Engineer: Which surface of the target does this nanobody cover?

Analyst: The target is a bacterial methylated-DNA--protein-cysteine methyltransferase. The binder covers a helical patch in its N-terminal part, the adjoining loops and a strand near its C-terminus. All structures and outcomes here are a prediction model's view of that interface, not laboratory measurements.

Engineer: The target sequence is: MPHFNSELFRQEVINIVSQIPRGRVLTYGQIARLAGHPLHARHVGNALHGLSDEAIPCHRVVNSAGRLAPNWPEQRQLLESEGVLFKPNGNVDLKQAQWEITAFSEP

The starting binder is: EVQLVESGGGLVQAGGSLRLFCAASGFFSDKLGIAWLRQAPGKRREWVAYISSGGSAKYADSVRDRFTISRDNAKNTVSLQMNSLKPEDTAIYFCAATFRINIGGGRYRLIALHWGQGTQVTVSS

In silico complex, binder last:
């Protein structure tokens, strides 16, 4: 496992989130795994919480159950405008909206 | 919106050559490259070759010295010249818009964001 570098990780989290298509979501755990650090899902949340750039689609990130970020009432409406469906409990329907990604190691 | 269309696949005898083409529209980031991946029957999709937006190329060991990836930025196309083809190269070949993630320790991961429908390459013995 490569040594964790928090600044590099933050930069790559932002790069990954910027690529999530309209109408799709990723979970914090998925992003951590894609960035090479599967145990650092909380650091994904920290990186996104501190962002000021409204162009980065942070609203497309949810937890492993599809639960939205606390204290962000607009997030649901943003996702619904993109065609994301919700379960009765208020969580995103991950079967419908979760972005399935293929990743591979560079030789 | 990114769209990718593969072409150039077909049937070829072992030892022969094919050139695949990937036509890309809606390029969106200077961080994105184009990868060729392939999927043989019953196998997982595997990486074959990658070219960065700046033209730097990398290859899987199994195709090094036989395949050449090149990029024509003016036409928004990437090609894969495949020489000395073997039956083991039989697969559906996909081109994909990819980006490169630095995971630390001098190691990188490629993430395929968008890809085309694929083109069949069949190499007969």
């Amino acid at each position: 496992m490569p040594h964790f570098n928090s600044e590099l990780f933050r930069q790559e989290v932002i790069n990954i989130v910027s690529q999530i298509p309209r109408g799709r979501v990723l979970t914090y755990g998925q992003i951590a795994r894609l960035a090479g650090h599967p145990l650092h899902a909380r650091h994904v949340g920290n990186a996104l919480h501190g962002l000021s750039d409204e162009a980065i689609p942070c609203h497309r990130v949810v937890n492993s159950a599809g639960r939205l970020a606390p204290n962000w009432p607009e997030q649901r409406q943003l996702l619904e405008s993109e065609g994301v469906l919700f379960k009765p409990n208020g969580n995103v329907d991950l079967k419908q909206a979760q972005w399935e990604i293929t990743a591979f190691s560079e030789p | 919106e990114v769209q990718l269309v593969e072409s150039g696949g077909g049937l070829v005898q072992a030892g022969g050559s094919l050139r695949l083409f990937c036509a890309a529209s809606g390029f969106f980031s200077d961080k994105l490259g184009i990868a060729w991946l392939r999927q043989a029957p019953g196998k997982r999709r595997e990486w074959v070759a990658y070219i960065s937006s700046g033209g730097s190329a990398k290859y899987a060991d199994s195709v090094r010295d036989r395949f050449t990836i090149s990029r024509d930025n003016a036409k928004n196309t990437v090609s894969l010249q495949m020489n000395s083809l073997k039956p083991e190269d039989t697969a559906i070949y996909f081109c994909a818009a990819t980006f490169r993630i630095n995971i630390g320790g001098g190691r990188y991961r490629l993430i395929a964001l968008h890809w085309g429908q694929g083109t069949q390459v069949t190499v007969s013995s």

Numbering runs sequentially along each chain, without an antibody scheme. What does p.Ile111Asn do in the binder's CDR3?

Analyst: Ile111 rests against target Leu34. With this mutation, predicted affinity falls. Asn111 still meets Leu34, but the binder shifts, and its Ile101 loses target Glu12 and Ile16. A polar amide probably suits this hydrophobic spot poorly. The starting design remains the parent, the best design so far, on which each mutant is built.

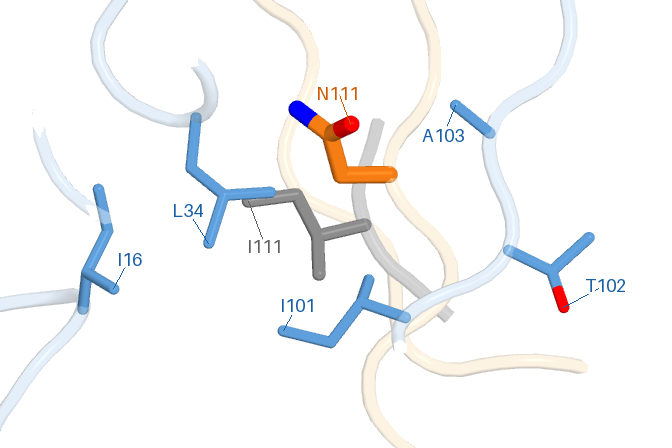
Binder mutation p.Ile111Asn, with the old side chain gray, the new one orange, and target residues including Ile16, Leu34 and Ala103 blue. In every panel, a dashed line is a polar contact in that particular model; the description keeps to bonds found in a majority of the models.

Engineer: What about p.Phe28Thr together with p.Ile111Leu?

Analyst: Phe28, in CDR1, has no steady target contact, while Ile111 has target Leu34. This mutant is more likely to bind, by the model, and becomes the parent. Thr28 only grazes target Gln19, whereas Leu111 nestles among target Ile16, Leu34 and Ala103. Leucine branches farther from the backbone than isoleucine and may fill that space better, though the two mutations' effects cannot be separated.

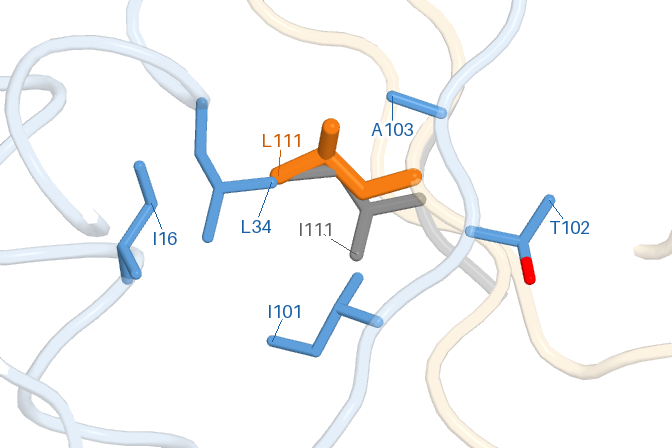
Binder mutation p.Ile111Leu beside target Ile16, Leu34 and Ala103.

Engineer: How does p.Tyr108Asp fare?

Analyst: Tyr108, in CDR3, lies against target Glu106, and their backbones share a hydrogen bond. The mutation is predicted to be deleterious. Asp108 loses both interactions and puts a negative charge near that glutamate. Repulsion and lost packing probably outweigh a new salt bridge from binder Lys58 to Glu106, and the parent keeps tyrosine.

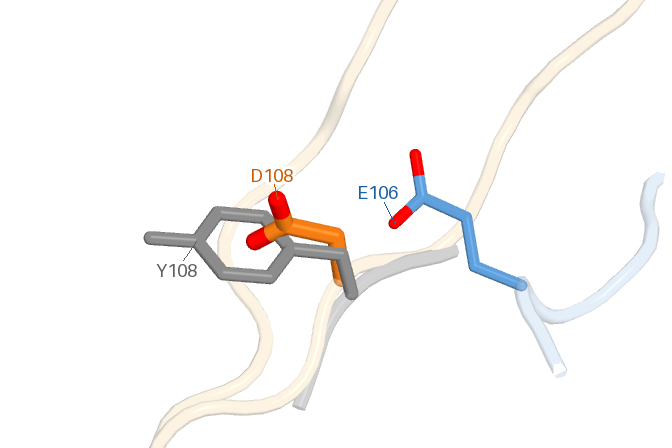
Binder mutation p.Tyr108Asp next to target Glu106.

Engineer: And p.Phe99Thr, earlier in CDR3?

Analyst: Phe99 leans on Asn15 and Gln19 of a target helix. Predicted affinity rises, so threonine is carried forward. Thr99 forms a hydrogen bond with Asn15, and binder Trp115 gains contact with target Phe104. The polar bond could help, or a smaller side chain may simply sit more comfortably against the helix than the ring does.

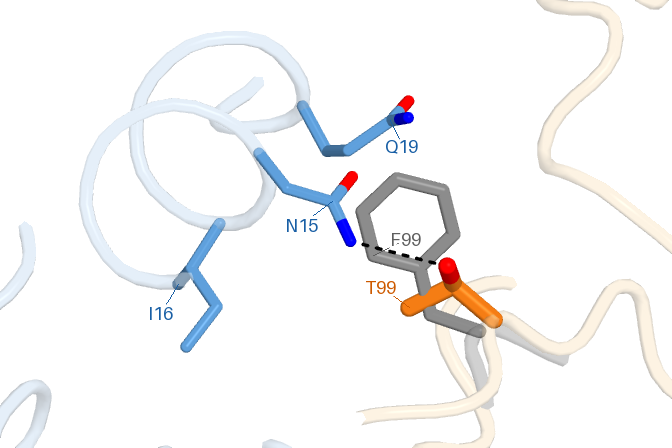
Binder mutation p.Phe99Thr with target Asn15, Ile16 and Gln19.

Engineer: What happens next door with p.Thr98Ala?

Analyst: Thr98 makes no consistent contact with the target. The change is predicted to be beneficial and joins the parent. Ala98 makes none either, while binder Arg45 picks up target Phe104 and binder Leu110 leaves target Glu106. These contacts do not explain the gain, although an indirect effect on the base of CDR3 is possible.

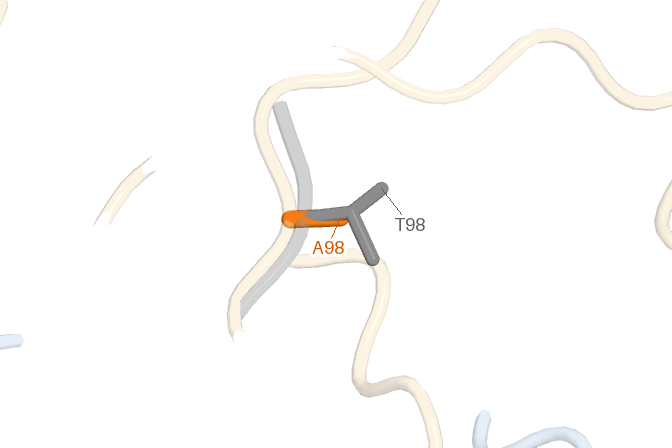
Binder mutation p.Thr98Ala, with no target residue near enough to be drawn.

Engineer: What does the model make of p.Tyr108Trp?

Analyst: The parent's tyrosine has its packing and backbone hydrogen bond with target Glu106. Predicted affinity stays about the same, and the parent is unchanged. Trp108 preserves both interactions. Taken with the aspartate mutant, this suggests that an uncharged aromatic face serves here, with no reward for a larger ring.

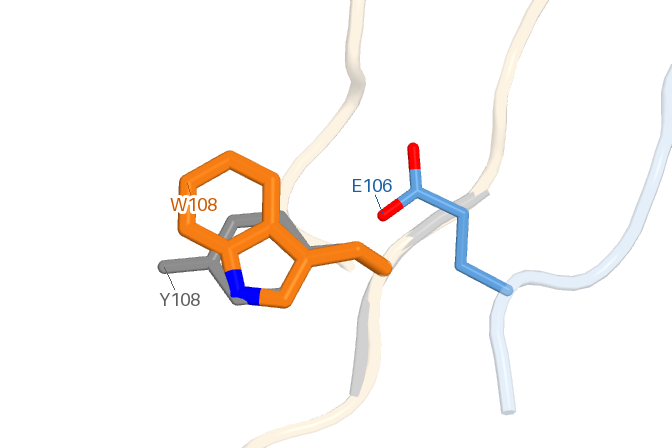
Binder mutation p.Tyr108Trp beside target Glu106.

Engineer: Suppose p.Arg107Tyr and p.Arg109Gln come together?

Analyst: Both are in CDR3. Arg107 brushes target Pro2, while Arg109 contacts target Ala103 and hydrogen-bonds to the backbone of target Arg33. The pair is predicted to be neutral and is not kept. Tyr107 is just as marginal at Pro2, and Gln109 bonds to the backbone of target Leu34 instead. Neither positive charge appears essential, perhaps because an amide can also donate a hydrogen bond.

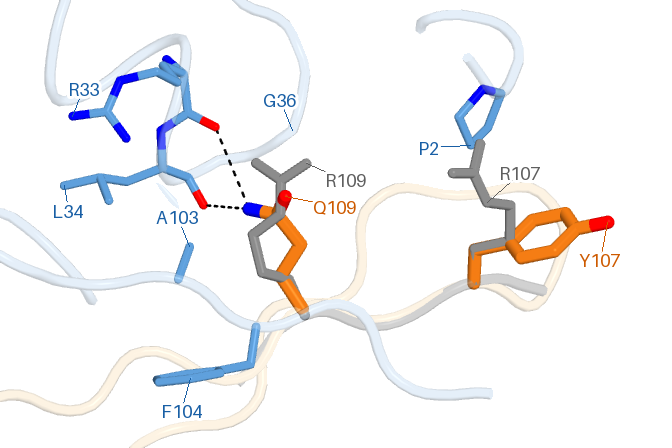
Binder mutations p.Arg107Tyr and p.Arg109Gln with target Pro2, Arg33, Leu34 and Ala103.

Engineer: How about p.Leu111Phe?

Analyst: Leu111 sits among target Ile16, Leu34 and Ala103. Predicted affinity falls sharply, so leucine stays. Phe111 keeps Leu34 and Ala103 but trades Ile16 for target Ile101. Elsewhere, binder Thr99 loses its bond to target Asn15, binder Ile101 leaves target Ile16, and binder Asn102 leaves target Leu8. The ring is probably too bulky, lifting CDR3 away from the helix.

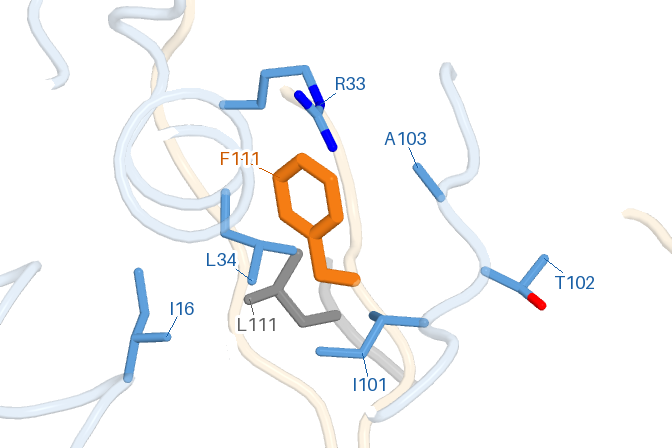
Binder mutation p.Leu111Phe among target Ile16, Leu34, Ile101 and Ala103.

Engineer: What comes of p.Thr99Ile?

Analyst: Thr99 supplies the hydrogen bond to target Asn15. By the model, this mutant is about as likely to bind as the parent, which keeps threonine. Ile99 gives up the bond and settles against target Ile16 and Gln19. That bond therefore looks replaceable. Threonine and isoleucine are both beta-branched and smaller than phenylalanine, so shape may matter more than polarity here.

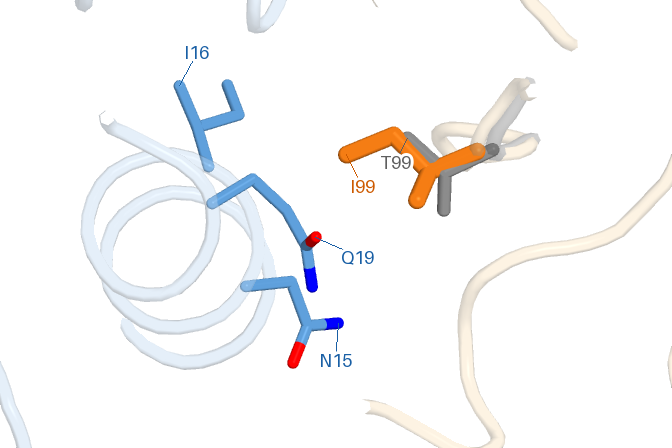
Binder mutation p.Thr99Ile near target Asn15, Ile16 and Gln19.

Engineer: And p.Leu111Thr?

Analyst: Leucine bridges the target's helical Ile16 and Leu34 and its strand residue Ala103. The mutant is far less likely to bind, by the model, and is set aside. The binder cannot be placed with confidence, so there are no reliable new contacts to describe. Threonine is plausibly too short and polar for this hydrophobic site, in line with the asparagine result.

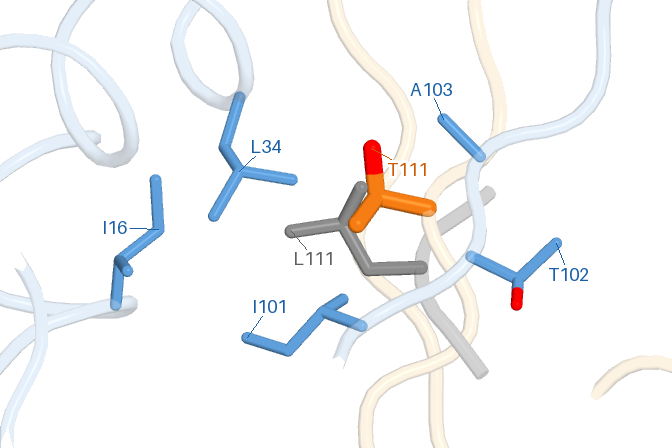
Binder mutation p.Leu111Thr with target Ile16, Leu34 and Ala103.

Engineer: What is the effect of p.Leu113Gln?

Analyst: Leu113, late in CDR3, touches target Gln19, Trp99 and Ile101. This mutation is predicted to be strongly deleterious, and the parent stands. Gln113 retains only Trp99, while binder Lys31 and Thr99 both lose target Asn15. The largely nonpolar patch seems to need a hydrophobic partner, whose loss may loosen other parts of the interface too.

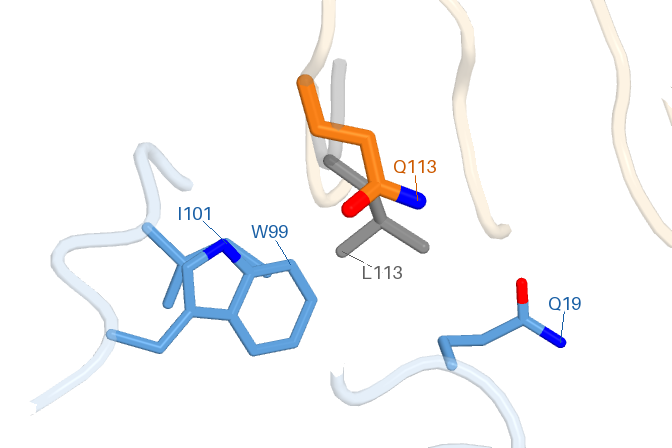
Binder mutation p.Leu113Gln beside target Gln19, Trp99 and Ile101.

Engineer: What about p.Ile101Tyr, in the binder's CDR3?

Analyst: That isoleucine fits against target Glu12, Ile16 and Ala35. There is a large fall in predicted affinity, so it is retained. Tyr101 still meets Glu12 and reaches target Leu34, hydrogen-bonding to its backbone, but loses Ile16 and Ala35. The hydrogen bonds from binder Thr99 to target Asn15 and from binder Asn102 to Glu12 also disappear. The long ring likely cannot fit without displacing its neighbours.

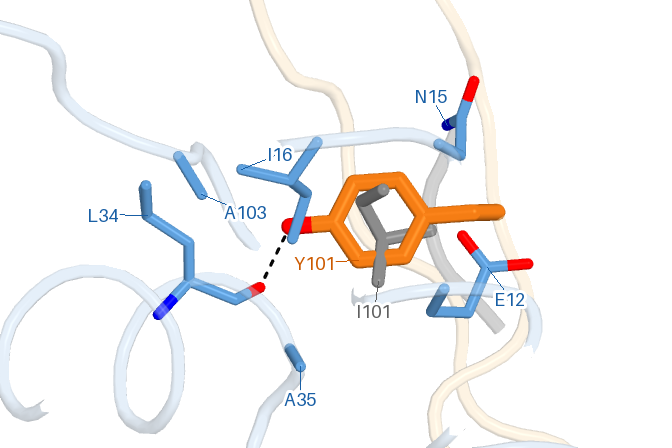
Binder mutation p.Ile101Tyr among target Glu12, Ile16, Leu34 and Ala35.

Engineer: How does p.Arg109Leu compare with the parent?

Analyst: Arg109 has its bond to the backbone of target Arg33 and its contact with target Ala103. The substitution is predicted to be neutral and is not adopted. Leu109 merely skims target Arg33, Leu34, Gly36, Phe104 and Ser105. Since its side chain can form no hydrogen bond, the bonds made by arginine or glutamine here probably add little overall.

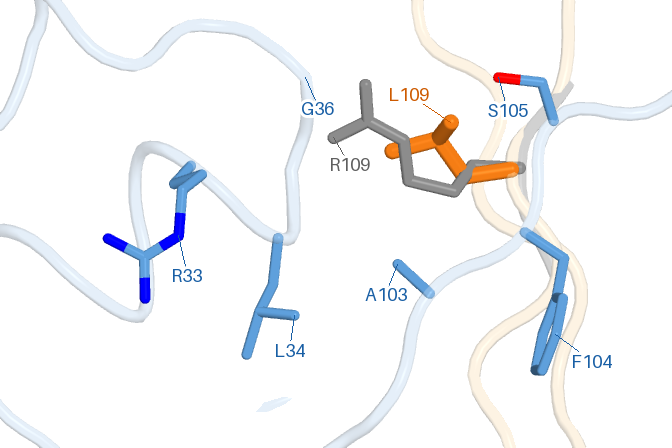
Binder mutation p.Arg109Leu near target Arg33, Leu34, Ala103 and Phe104.

Engineer: In CDR1, what does p.Leu32Thr do?

Analyst: Leu32 rests on target Gln19. Predicted affinity falls, leaving the parent as it is. Thr32 makes a hydrogen bond to Gln19, but binder Arg45 and Trp115 lose target Phe104, and binder Leu113 loses target Ile101. Leucine's bulk may help seat the binder in a way that the new polar bond cannot.

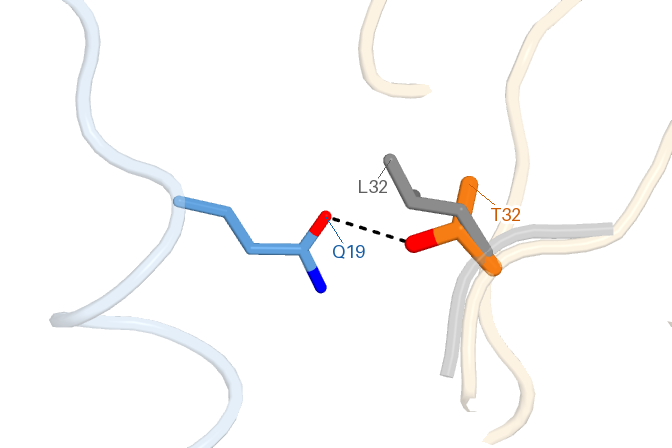
Binder mutation p.Leu32Thr next to target Gln19.

Engineer: And p.Asn102Lys combined with p.Ile103Leu?

Analyst: In CDR3, Asn102 touches target Leu8 and bonds through its backbone to target Glu12. Ile103 lies on target Gly36, with its backbone bonded to target His37. The model rates this mutant less likely to bind, so neither change is kept. Lys102 preserves asparagine's contacts, but Leu103 loses the His37 bond and touches its surroundings only lightly. That hints at position 103 as the cause, without isolating it.

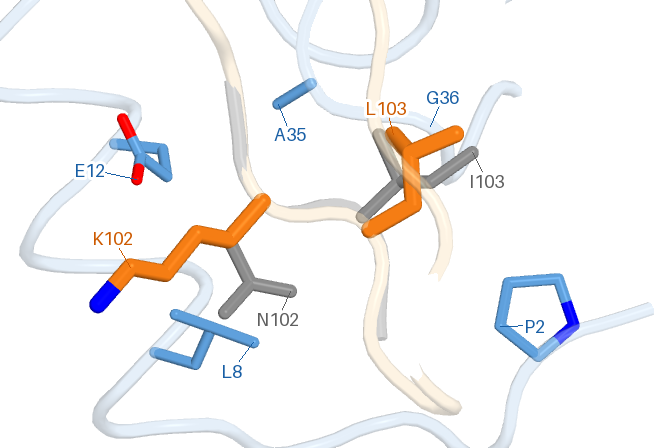
Binder mutations p.Asn102Lys and p.Ile103Leu with target Leu8, Glu12, Ala35 and Gly36.

Engineer: What does p.Asn102His do alone?

Analyst: Asn102 again starts with target Leu8 and Glu12 as partners. Predicted affinity is essentially unchanged, and asparagine stays. His102 holds both contacts, as lysine does. A hydrogen bond made through the backbone can survive a change of side chain, which may explain the tolerance.

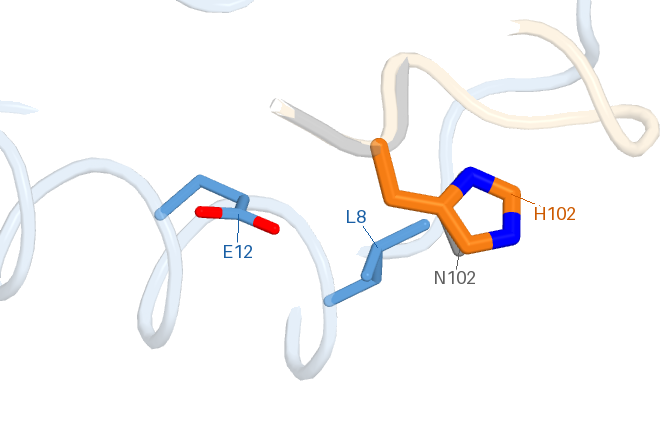
Binder mutation p.Asn102His beside target Leu8 and Glu12.

Engineer: Which design ranks highest overall?

Analyst: The one carrying p.Phe28Thr, p.Thr98Ala, p.Phe99Thr and p.Ile111Leu. By the model, it is far more likely to bind than the starting design, and its interface is predicted with confidence. Its sequence is: EVQLVESGGGLVQAGGSLRLFCAASGFTSDKLGIAWLRQAPGKRREWVAYISSGGSAKYADSVRDRFTISRDNAKNTVSLQMNSLKPEDTAIYFCAAATRINIGGGRYRLLALHWGQGTQVTVSS

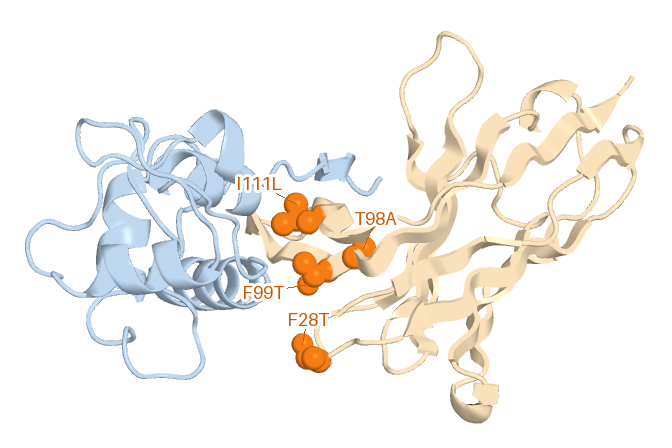
The whole final complex, with the target pale blue, the binder pale orange and the side chains that differ from the start as orange spheres.

Engineer: So what does this target want from a binder?

Analyst: The predictions favor a CDR3 that pairs with the target's C-terminal stretch, the backbones of binder Tyr108, Leu110 and Ala112 bonding to those of target Glu106, Phe104 and Thr102. Binder framework residues Leu37, Arg45, Trp47 and Trp115 surround Phe104, and binder Arg100 forms a salt bridge with Glu106.

The clearest preference is for medium-sized aliphatic side chains: binder Leu111 among target Ile16, Leu34 and Ala103, binder Ile101 against the helices, and binder Leu113 by target Trp99. Elsewhere on the binder, the model favors leucine at 32, alanine at 98, threonine or isoleucine at 99, an aromatic ring at 108 and, tentatively, isoleucine at 103. Positions 102, 107 and 109 look more permissive.

The predictions argue against polar replacements at binder positions 32, 111 and 113, bulky rings at 99, 101 and 111, and a negative charge at 108, facing target Glu106.